# Mutating a minibinder against fibrillarin

The target is the rRNA 2'-O-methyltransferase fibrillarin from Methanosarcinales.

Target sequence: MKMRGSKSKRSKFLSLIEKNPRVIRDMGEGAKILYLGAGAGTTLRFMLELIPHSHVYAVEIAPKPMRRLLSLFKGNERVIPILEDANHPERYSGIVEKVDMIYQDVAQPNQADIAIKNARYFLDRGLLIMMCKLKSIDFSAPHSKIVNEVRRELEEEFKIDEVIKLPYHKDHVCFVARRRYDEDSGA

Starting binder: MARSFSKSERLRRYRRQVRAFRRASRAFRKALRRYRRSAKGASKKRKKNIWDEYIEDAREALRGV

Here is the predicted structure of the unmutated complex.
Amino acid sequence: MKMRGSKSKRSKFLSLIEKNPRVIRDMGEGAKILYLGAGAGTTLRFMLELIPHSHVYAVEIAPKPMRRLLSLFKGNERVIPILEDANHPERYSGIVEKVDMIYQDVAQPNQADIAIKNARYFLDRGLLIMMCKLKSIDFSAPHSKIVNEVRRELEEEFKIDEVIKLPYHKDHVCFVARRRYDEDSGA
Amino acid sequence: MARSFSKSERLRRYRRQVRAFRRASRAFRKALRRYRRSAKGASKKRKKNIWDEYIEDAREALRGV
Repeated sequence: MKMRGSKSKRSKFLSLIEKNPRVIRDMGEGAKILYLGAGAGTTLRFMLELIPHSHVYAVEIAPKPMRRLLSLFKGNERVIPILEDANHPERYSGIVEKVDMIYQDVAQPNQADIAIKNARYFLDRGLLIMMCKLKSIDFSAPHSKIVNEVRRELEEEFKIDEVIKLPYHKDHVCFVARRRYDEDSGA
Repeated sequence: MARSFSKSERLRRYRRQVRAFRRASRAFRKALRRYRRSAKGASKKRKKNIWDEYIEDAREALRGV
């Protein structure tokens, strides 16, 4: 790889890791990941390189990107492609198991609701990485107002660790959060 | 130089695309349900074979879109 910044311009995940590699510090080898809005799989390929032997449930609603994703990961059983709407986790609840991380990159106004619904099914404890294009929520509002609204919504189910402005990705922030689960430590 | 499509021609094209997408989505979902049933309780070797079958079914489901 010759141009790290060039790949970061093509991948919000790489931009995040370039700026703050500590976000995935605790992701062990073989981590289970639910990827919402997987697209054609460009970012997923980099994710597999950075989190070795991870198992990824790749949810994508659009057929054309899904065709590309299927081709890209042919022969890699660690990737399970799922052609579904992330608004409806019940439709894939029988296949997706409990995961260590949800990575979400959906351009929808109800992004926080999508993250919450999926976390209730699949994320008992673990990391949420939510890529948020602020203008997809409200084109005219100040960024700080949009961020505060998303934060309030996510805080129903998550503790927000960081909100990170992404280099190379205009009007994007990344929410790094953990599922609220105060009673799990003592079995 | 491409000719523009009339409003009714654009609507007809859109409707065809929607129908093709719905057929592909149903076929993909059927393949996913089959994978889910078959992979439950299967050995690691068996799960890989079931996954390969699922990928081929998924590719076939999307061939028309």

All structures and binding effects here come from computer modelling, not from measurement.

## 1. F28D

The binder's Phe28, on helix 1, rests against the target's Met66, Pro81, Ile82 and Leu83. Aspartate here is predicted to be strongly deleterious, and the model cannot place the mutant reliably. Burying a short, charged side chain in a hydrophobic patch probably costs both packing and hydration.

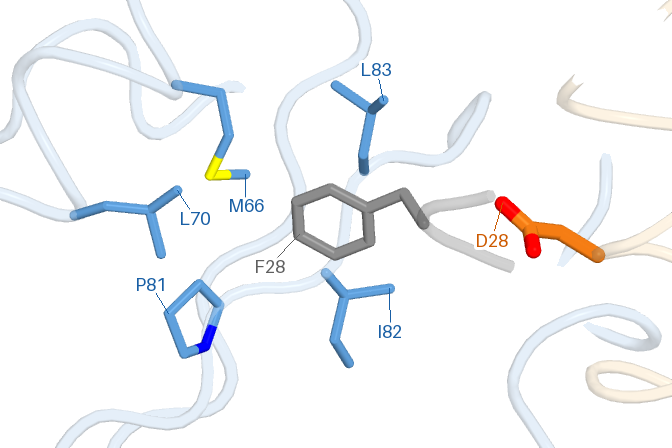
F28D overlaid on the earlier design's pose near target Met66, Pro81 and Leu83, with the old side chain gray, the new one orange and target residues blue. Each close-up shows one of several predicted models, with close polar atoms joined by dashes; the text goes by what most predictions agree on, which may be fewer bonds.

## 2. F28W, R29F, K48R, V65A

Besides Phe28, this changes Arg29, which forms a salt bridge with target Glu84; Lys48 on helix 2, which touches target Glu77; and the terminal Val65, which touches target Pro63. The mutant is predicted to bind far worse, with no dependable pose. Phenylalanine cannot keep the salt bridge and tryptophan may crowd the patch, but the effects cannot be separated.

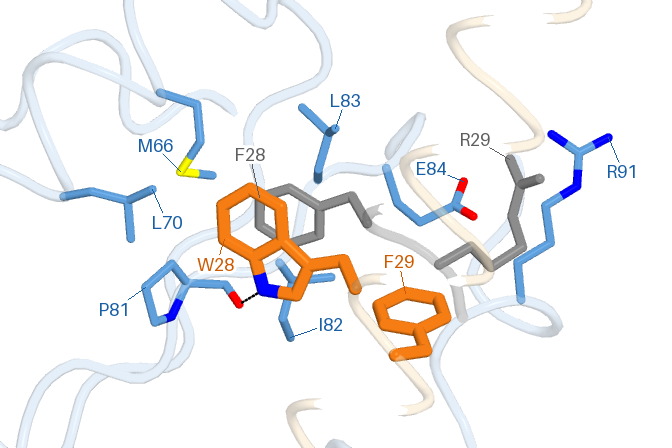
F28W and R29F with target Met66, Leu83, Glu84 and Arg91.

## 3. R36W, E56Y

Arg36 on helix 1 lies against the target's Gly94 and Ile95, while Glu56 on helix 2 has no steady partner. The pair is expected to reduce affinity, and the binding mode becomes uncertain. Tryptophan may be too broad here, or losing Glu56 may unsettle this very basic binder.

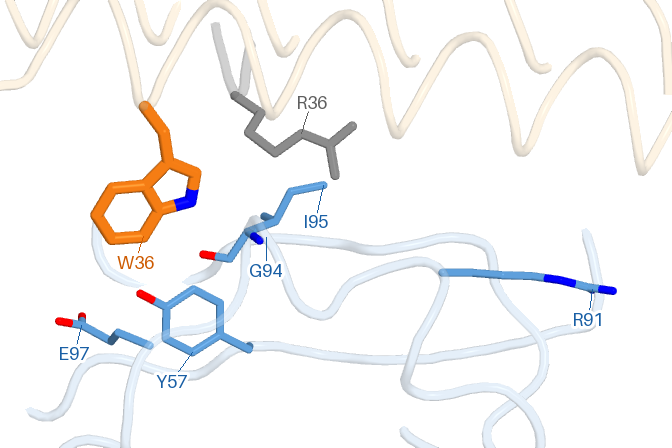
R36W near target Tyr57, Gly94 and Ile95.

## 4. F21L, Y35D, R59M, L62M

On helix 1, Phe21 touches target Pro63, and Tyr35 touches target Ile80 and Ile95. On helix 2, Arg59 meets target Leu70, and Leu62 meets target Pro63, Met66 and Arg67. This mutant is far inferior by the score and has no convincing placement. Aspartate beside isoleucines is a plausible culprit, though it is not tested alone.

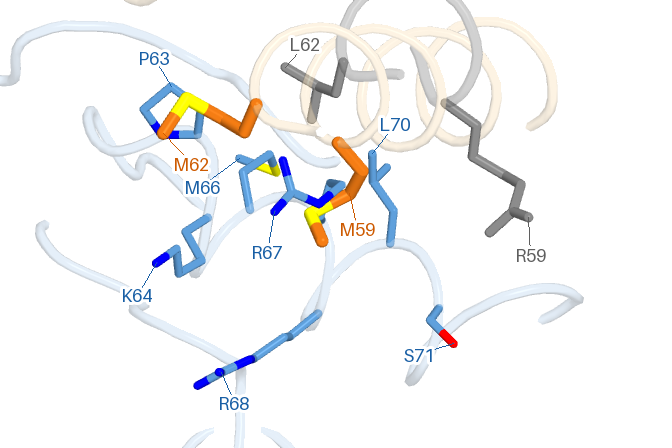
L62M and R59M overlaid on the earlier pose, near target Pro63, Met66, Arg67 and Leu70.

## 5. L62V

Only Leu62 changes, where it leans on the target helix carrying Pro63, Met66 and Arg67. The mutant is expected to be a weaker binder, and its pose is unresolved. Valine is also hydrophobic, but it is shorter and branches at the beta carbon, which helices tolerate less well. Leucine's shape therefore seems to matter.

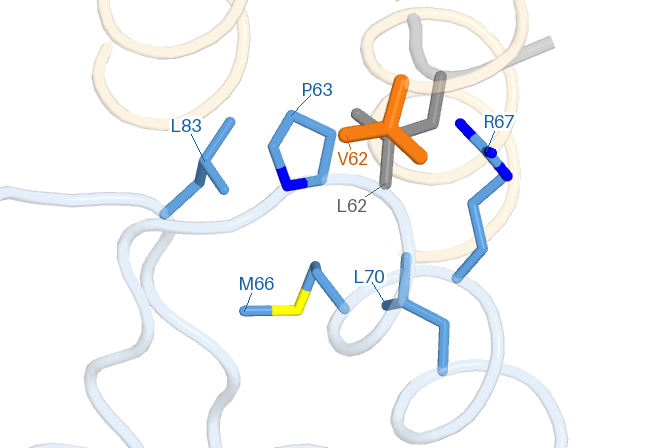
L62V with target Pro63, Met66 and Arg67.

## 6. F28Y, L32Y, E56R, L62R

Phe28 and Leu62 both touch target Met66, Leu32 on helix 1 touches target Ile82 and Ile95, and Glu56 has no lasting contact. The combination is predicted to be highly deleterious, leaving no trustworthy complex. The tyrosines bring hydroxyls to nonpolar surfaces and Arg62 brings positive charge near target Arg67, any of which could contribute.

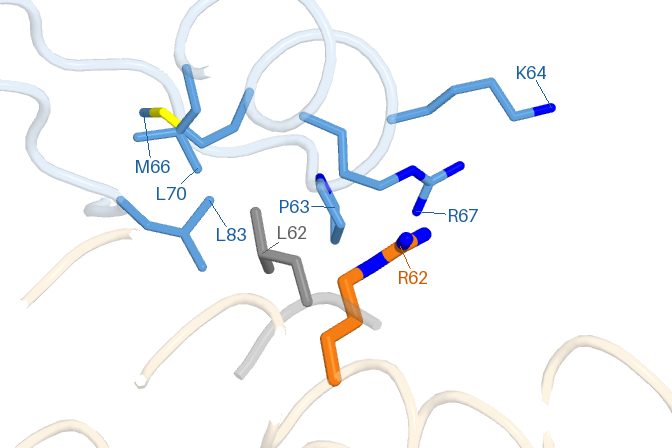
L62R overlaid on the earlier pose, near target Lys64, Met66 and Arg67.

## 7. Y35F, R36M, R59S, L62Y

Tyr35 and Arg36 share target Ile95, while Arg59 and Leu62 line the target helix around Leu70 and Met66. Predicted binding is much worse, and the model settles on no clear arrangement. Tyrosine may be too bulky at 62 and serine too short at 59, though neither is isolated.

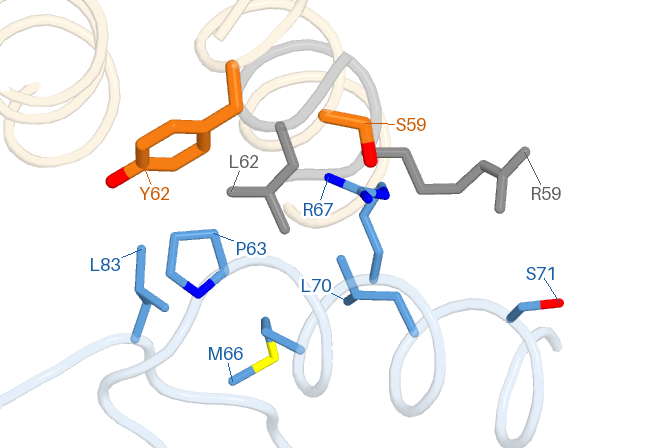
L62Y and R59S overlaid on the earlier pose, near target Met66, Arg67 and Leu70.

## 8. F28Y, Y54F

One hydroxyl is added at Phe28, in the hydrophobic patch, and another is removed from Tyr54 on helix 2, which hydrogen-bonds to the backbone of target Pro81. The swap is expected to reduce affinity sharply, and no reliable pose emerges. Phe54 cannot make that bond, and the Tyr28 hydroxyl may be buried without a partner.

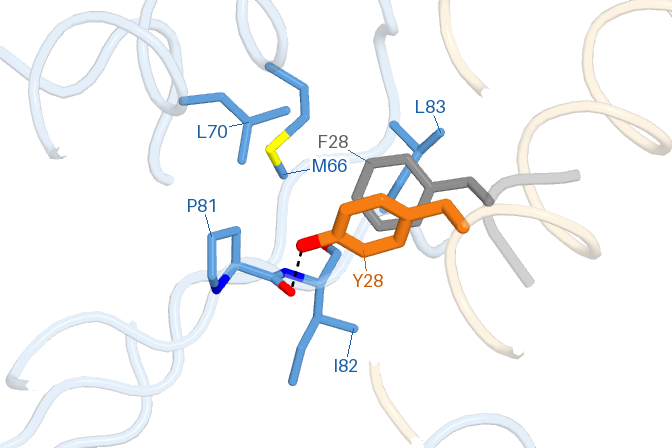
F28Y with target Met66, Pro81, Ile82 and Leu83.

## 9. S25L, R36M, Y54R, A58V

Ser25 on helix 1 grazes target Leu83, and Ala58 on helix 2 sits against target Leu70. Arg36 touches target Gly94 and Ile95, and Tyr54 bonds to the target backbone. This is expected to be a much weaker binder, with its position left uncertain. Larger residues at 25 and 58 might push the helices off the target, and Tyr54 is lost too.

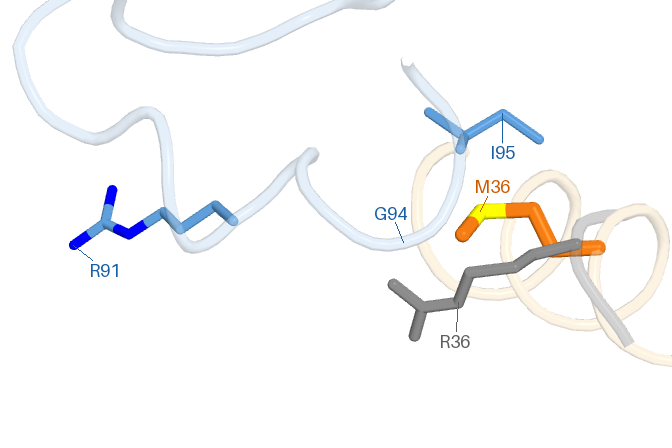
R36M overlaid on the earlier pose, near target Arg91, Gly94 and Ile95.

## 10. R36E, Y54W

The charge is reversed at Arg36, next to target Ile95, and the ring is enlarged at Tyr54, partner of target Pro81. By the score this is far inferior, and it cannot be docked with confidence. Tryptophan probably cannot reproduce the hydroxyl's bond, although Glu36 may share the blame.

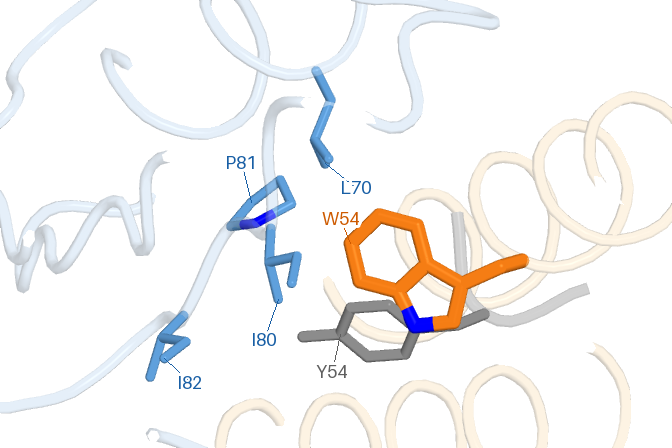
Y54W with target Ile80, Pro81 and Ile82.

## 11. F21S, W51N

Phe21 touches target Pro63. Trp51 on helix 2 covers the target's Gly75, Asn76 and Glu77 loop and hydrogen-bonds to the backbone of target Val79. The pair is predicted to be neutral, so the starting design remains the running best.

Ser21 still reaches Pro63, while Asn51 keeps only Glu77. The binder's Arg10 now touches target Ser136, and its Tyr14 hydrogen-bonds to target Asp85. These gains may offset the losses, or the large rings may have contributed little.

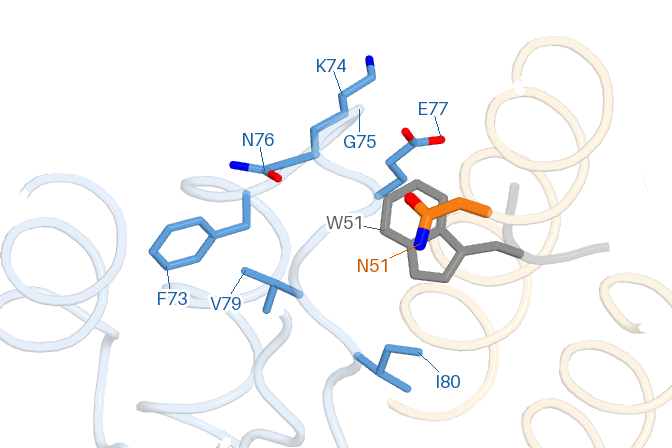
W51N with target Gly75, Asn76, Glu77 and Val79.

## 12. W51F

Trp51, with its loop contacts and bond to target Val79, now changes alone. Phenylalanine is predicted to be strongly beneficial and becomes part of the running best.

Phe51 gives up the hydrogen bond but keeps the loop contacts and adds target Ile80. On helix 1, Phe21 moves from target Pro63 to Ile61 and Leu83, Ser25 bonds to the backbone of target Leu83, and Arg29 is no longer close to the like-charged target Arg91. The smaller ring probably lets the whole binder seat better.

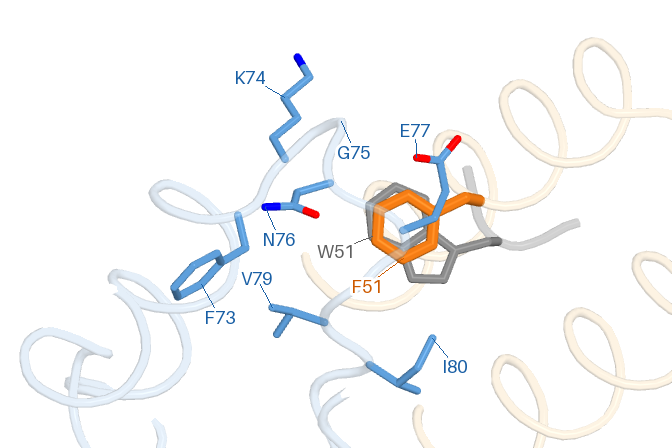
W51F with target Gly75, Asn76, Glu77 and Ile80.

## 13. Y35I, L62I

In the running best, Tyr35 only brushes target Ile80, while Leu62 touches target Pro63, Met66, Arg67 and Leu83. The mutant is predicted to bind far worse and lacks a credible pose. Isoleucine is beta-branched like valine, so this fits the L62V result, but the change at 35 may also matter.

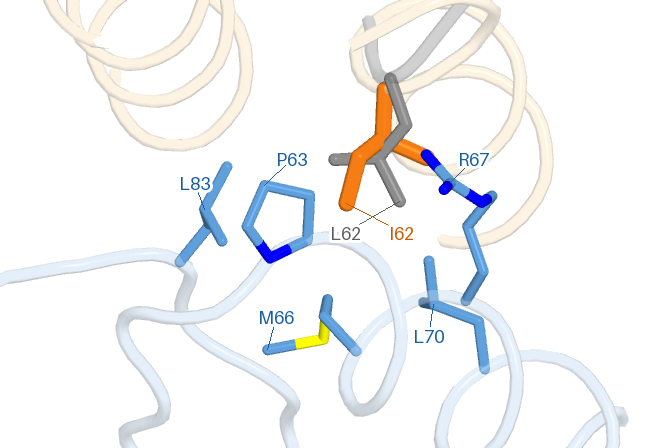
L62I with target Pro63, Met66, Arg67 and Leu83.

## 14. R36Y, D52N

Arg36 rests on target Ile95, and Asp52 on helix 2 just reaches target Gly75. These mutations are expected to enhance affinity, and both join W51F in the running best.

Tyr36 makes only light contact with the target's His55, Tyr57, Ile80 and Ile95. Asn52 lies against target Lys74 and hydrogen-bonds to the backbone of target Gly75. An amide can donate a bond to a backbone carbonyl where a carboxylate cannot, which may explain the gain, though neither mutation is tested alone.

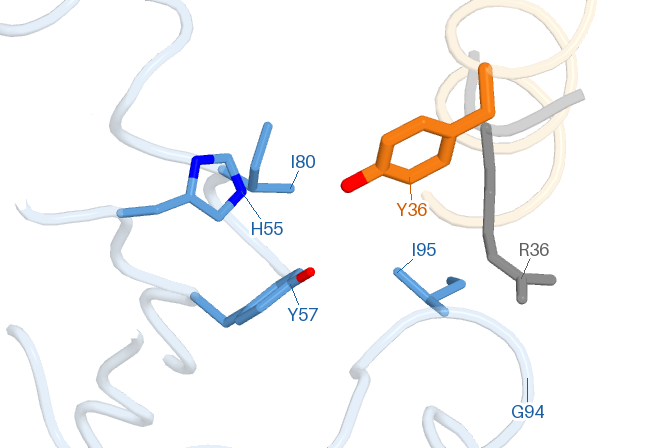
R36Y with target His55, Tyr57, Ile80 and Ile95.

## 15. S25A, F28M, A58S, V65L

Ser25 now hydrogen-bonds to target Glu84 and the backbone of target Leu83. Phe28 spans the target's Met66, Leu70 and Pro81 to Leu83. Ala58 touches target Leu70, and Val65 touches target Pro63. This mutant is superior by the score, and all four mutations are kept.

Ala25 trades its hydrogen bonds for nonpolar contact with Leu83, and Met28 retains only Met66 and Leu83. Ser58 and Leu65 keep their predecessors' partners. The binder's Arg33 and Tyr36 close in on target Ile95, with Tyr36 bonding to its backbone, while Phe51 leaves target Ile80 and Leu62 leaves target Pro63. Flexible methionine may allow a better overall fit, but the contacts alone do not explain the gain.

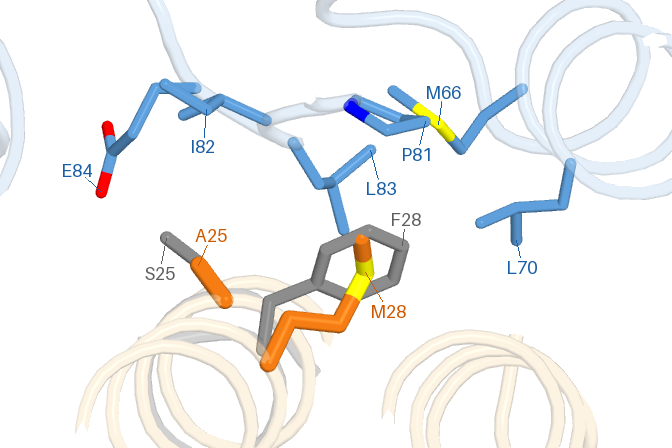
F28M and S25A with target Met66, Leu83 and Glu84.

## What this target wants from a binder

The best design carries S25A, F28M, R36Y, W51F, D52N, A58S and V65L. It has a confidently modelled interface and is predicted to bind far better than the start.

Final sequence: MARSFSKSERLRRYRRQVRAFRRAARAMRKALRRYYRSAKGASKKRKKNIFNEYIEDSREALRGL

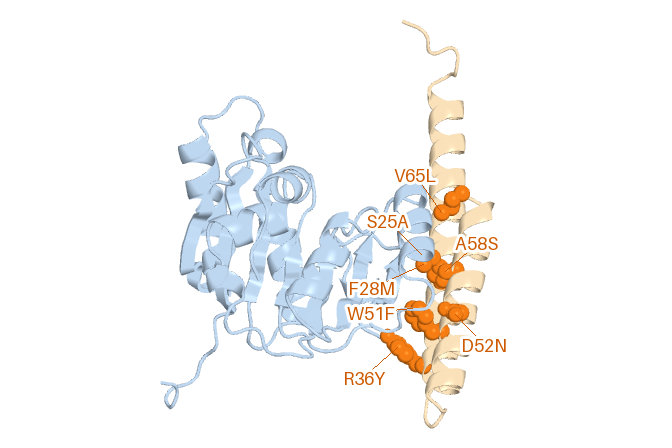
The final complex, with the target pale blue, the binder pale orange and the mutated side chains as orange spheres.

The predictions favor a nonpolar centre, with Met or Phe at binder position 28 and Leu at 62 against the target's Met66 and Leu83. The binder's Leu32 and Ile55, never tested alone, extend this surface towards target Ile95 and Leu70. Positions 25 and 58 stay small in the best design.

At the target's Gly75 to Glu77 loop, Phe rather than Trp at binder position 51 gives the clearest predicted gain. The preferred polar contacts mostly go to the target's backbone: Tyr54 to Pro81, Asn52 to Gly75 and Tyr36 to Ile95. The binder's Arg29 keeps its salt bridge with target Glu84.

The predictions argue most directly against Asp at 28 and Val at 62. Larger rings at 28, other replacements for Leu62 and any loss of Tyr54 also fare poorly, although that evidence comes only from combined mutations.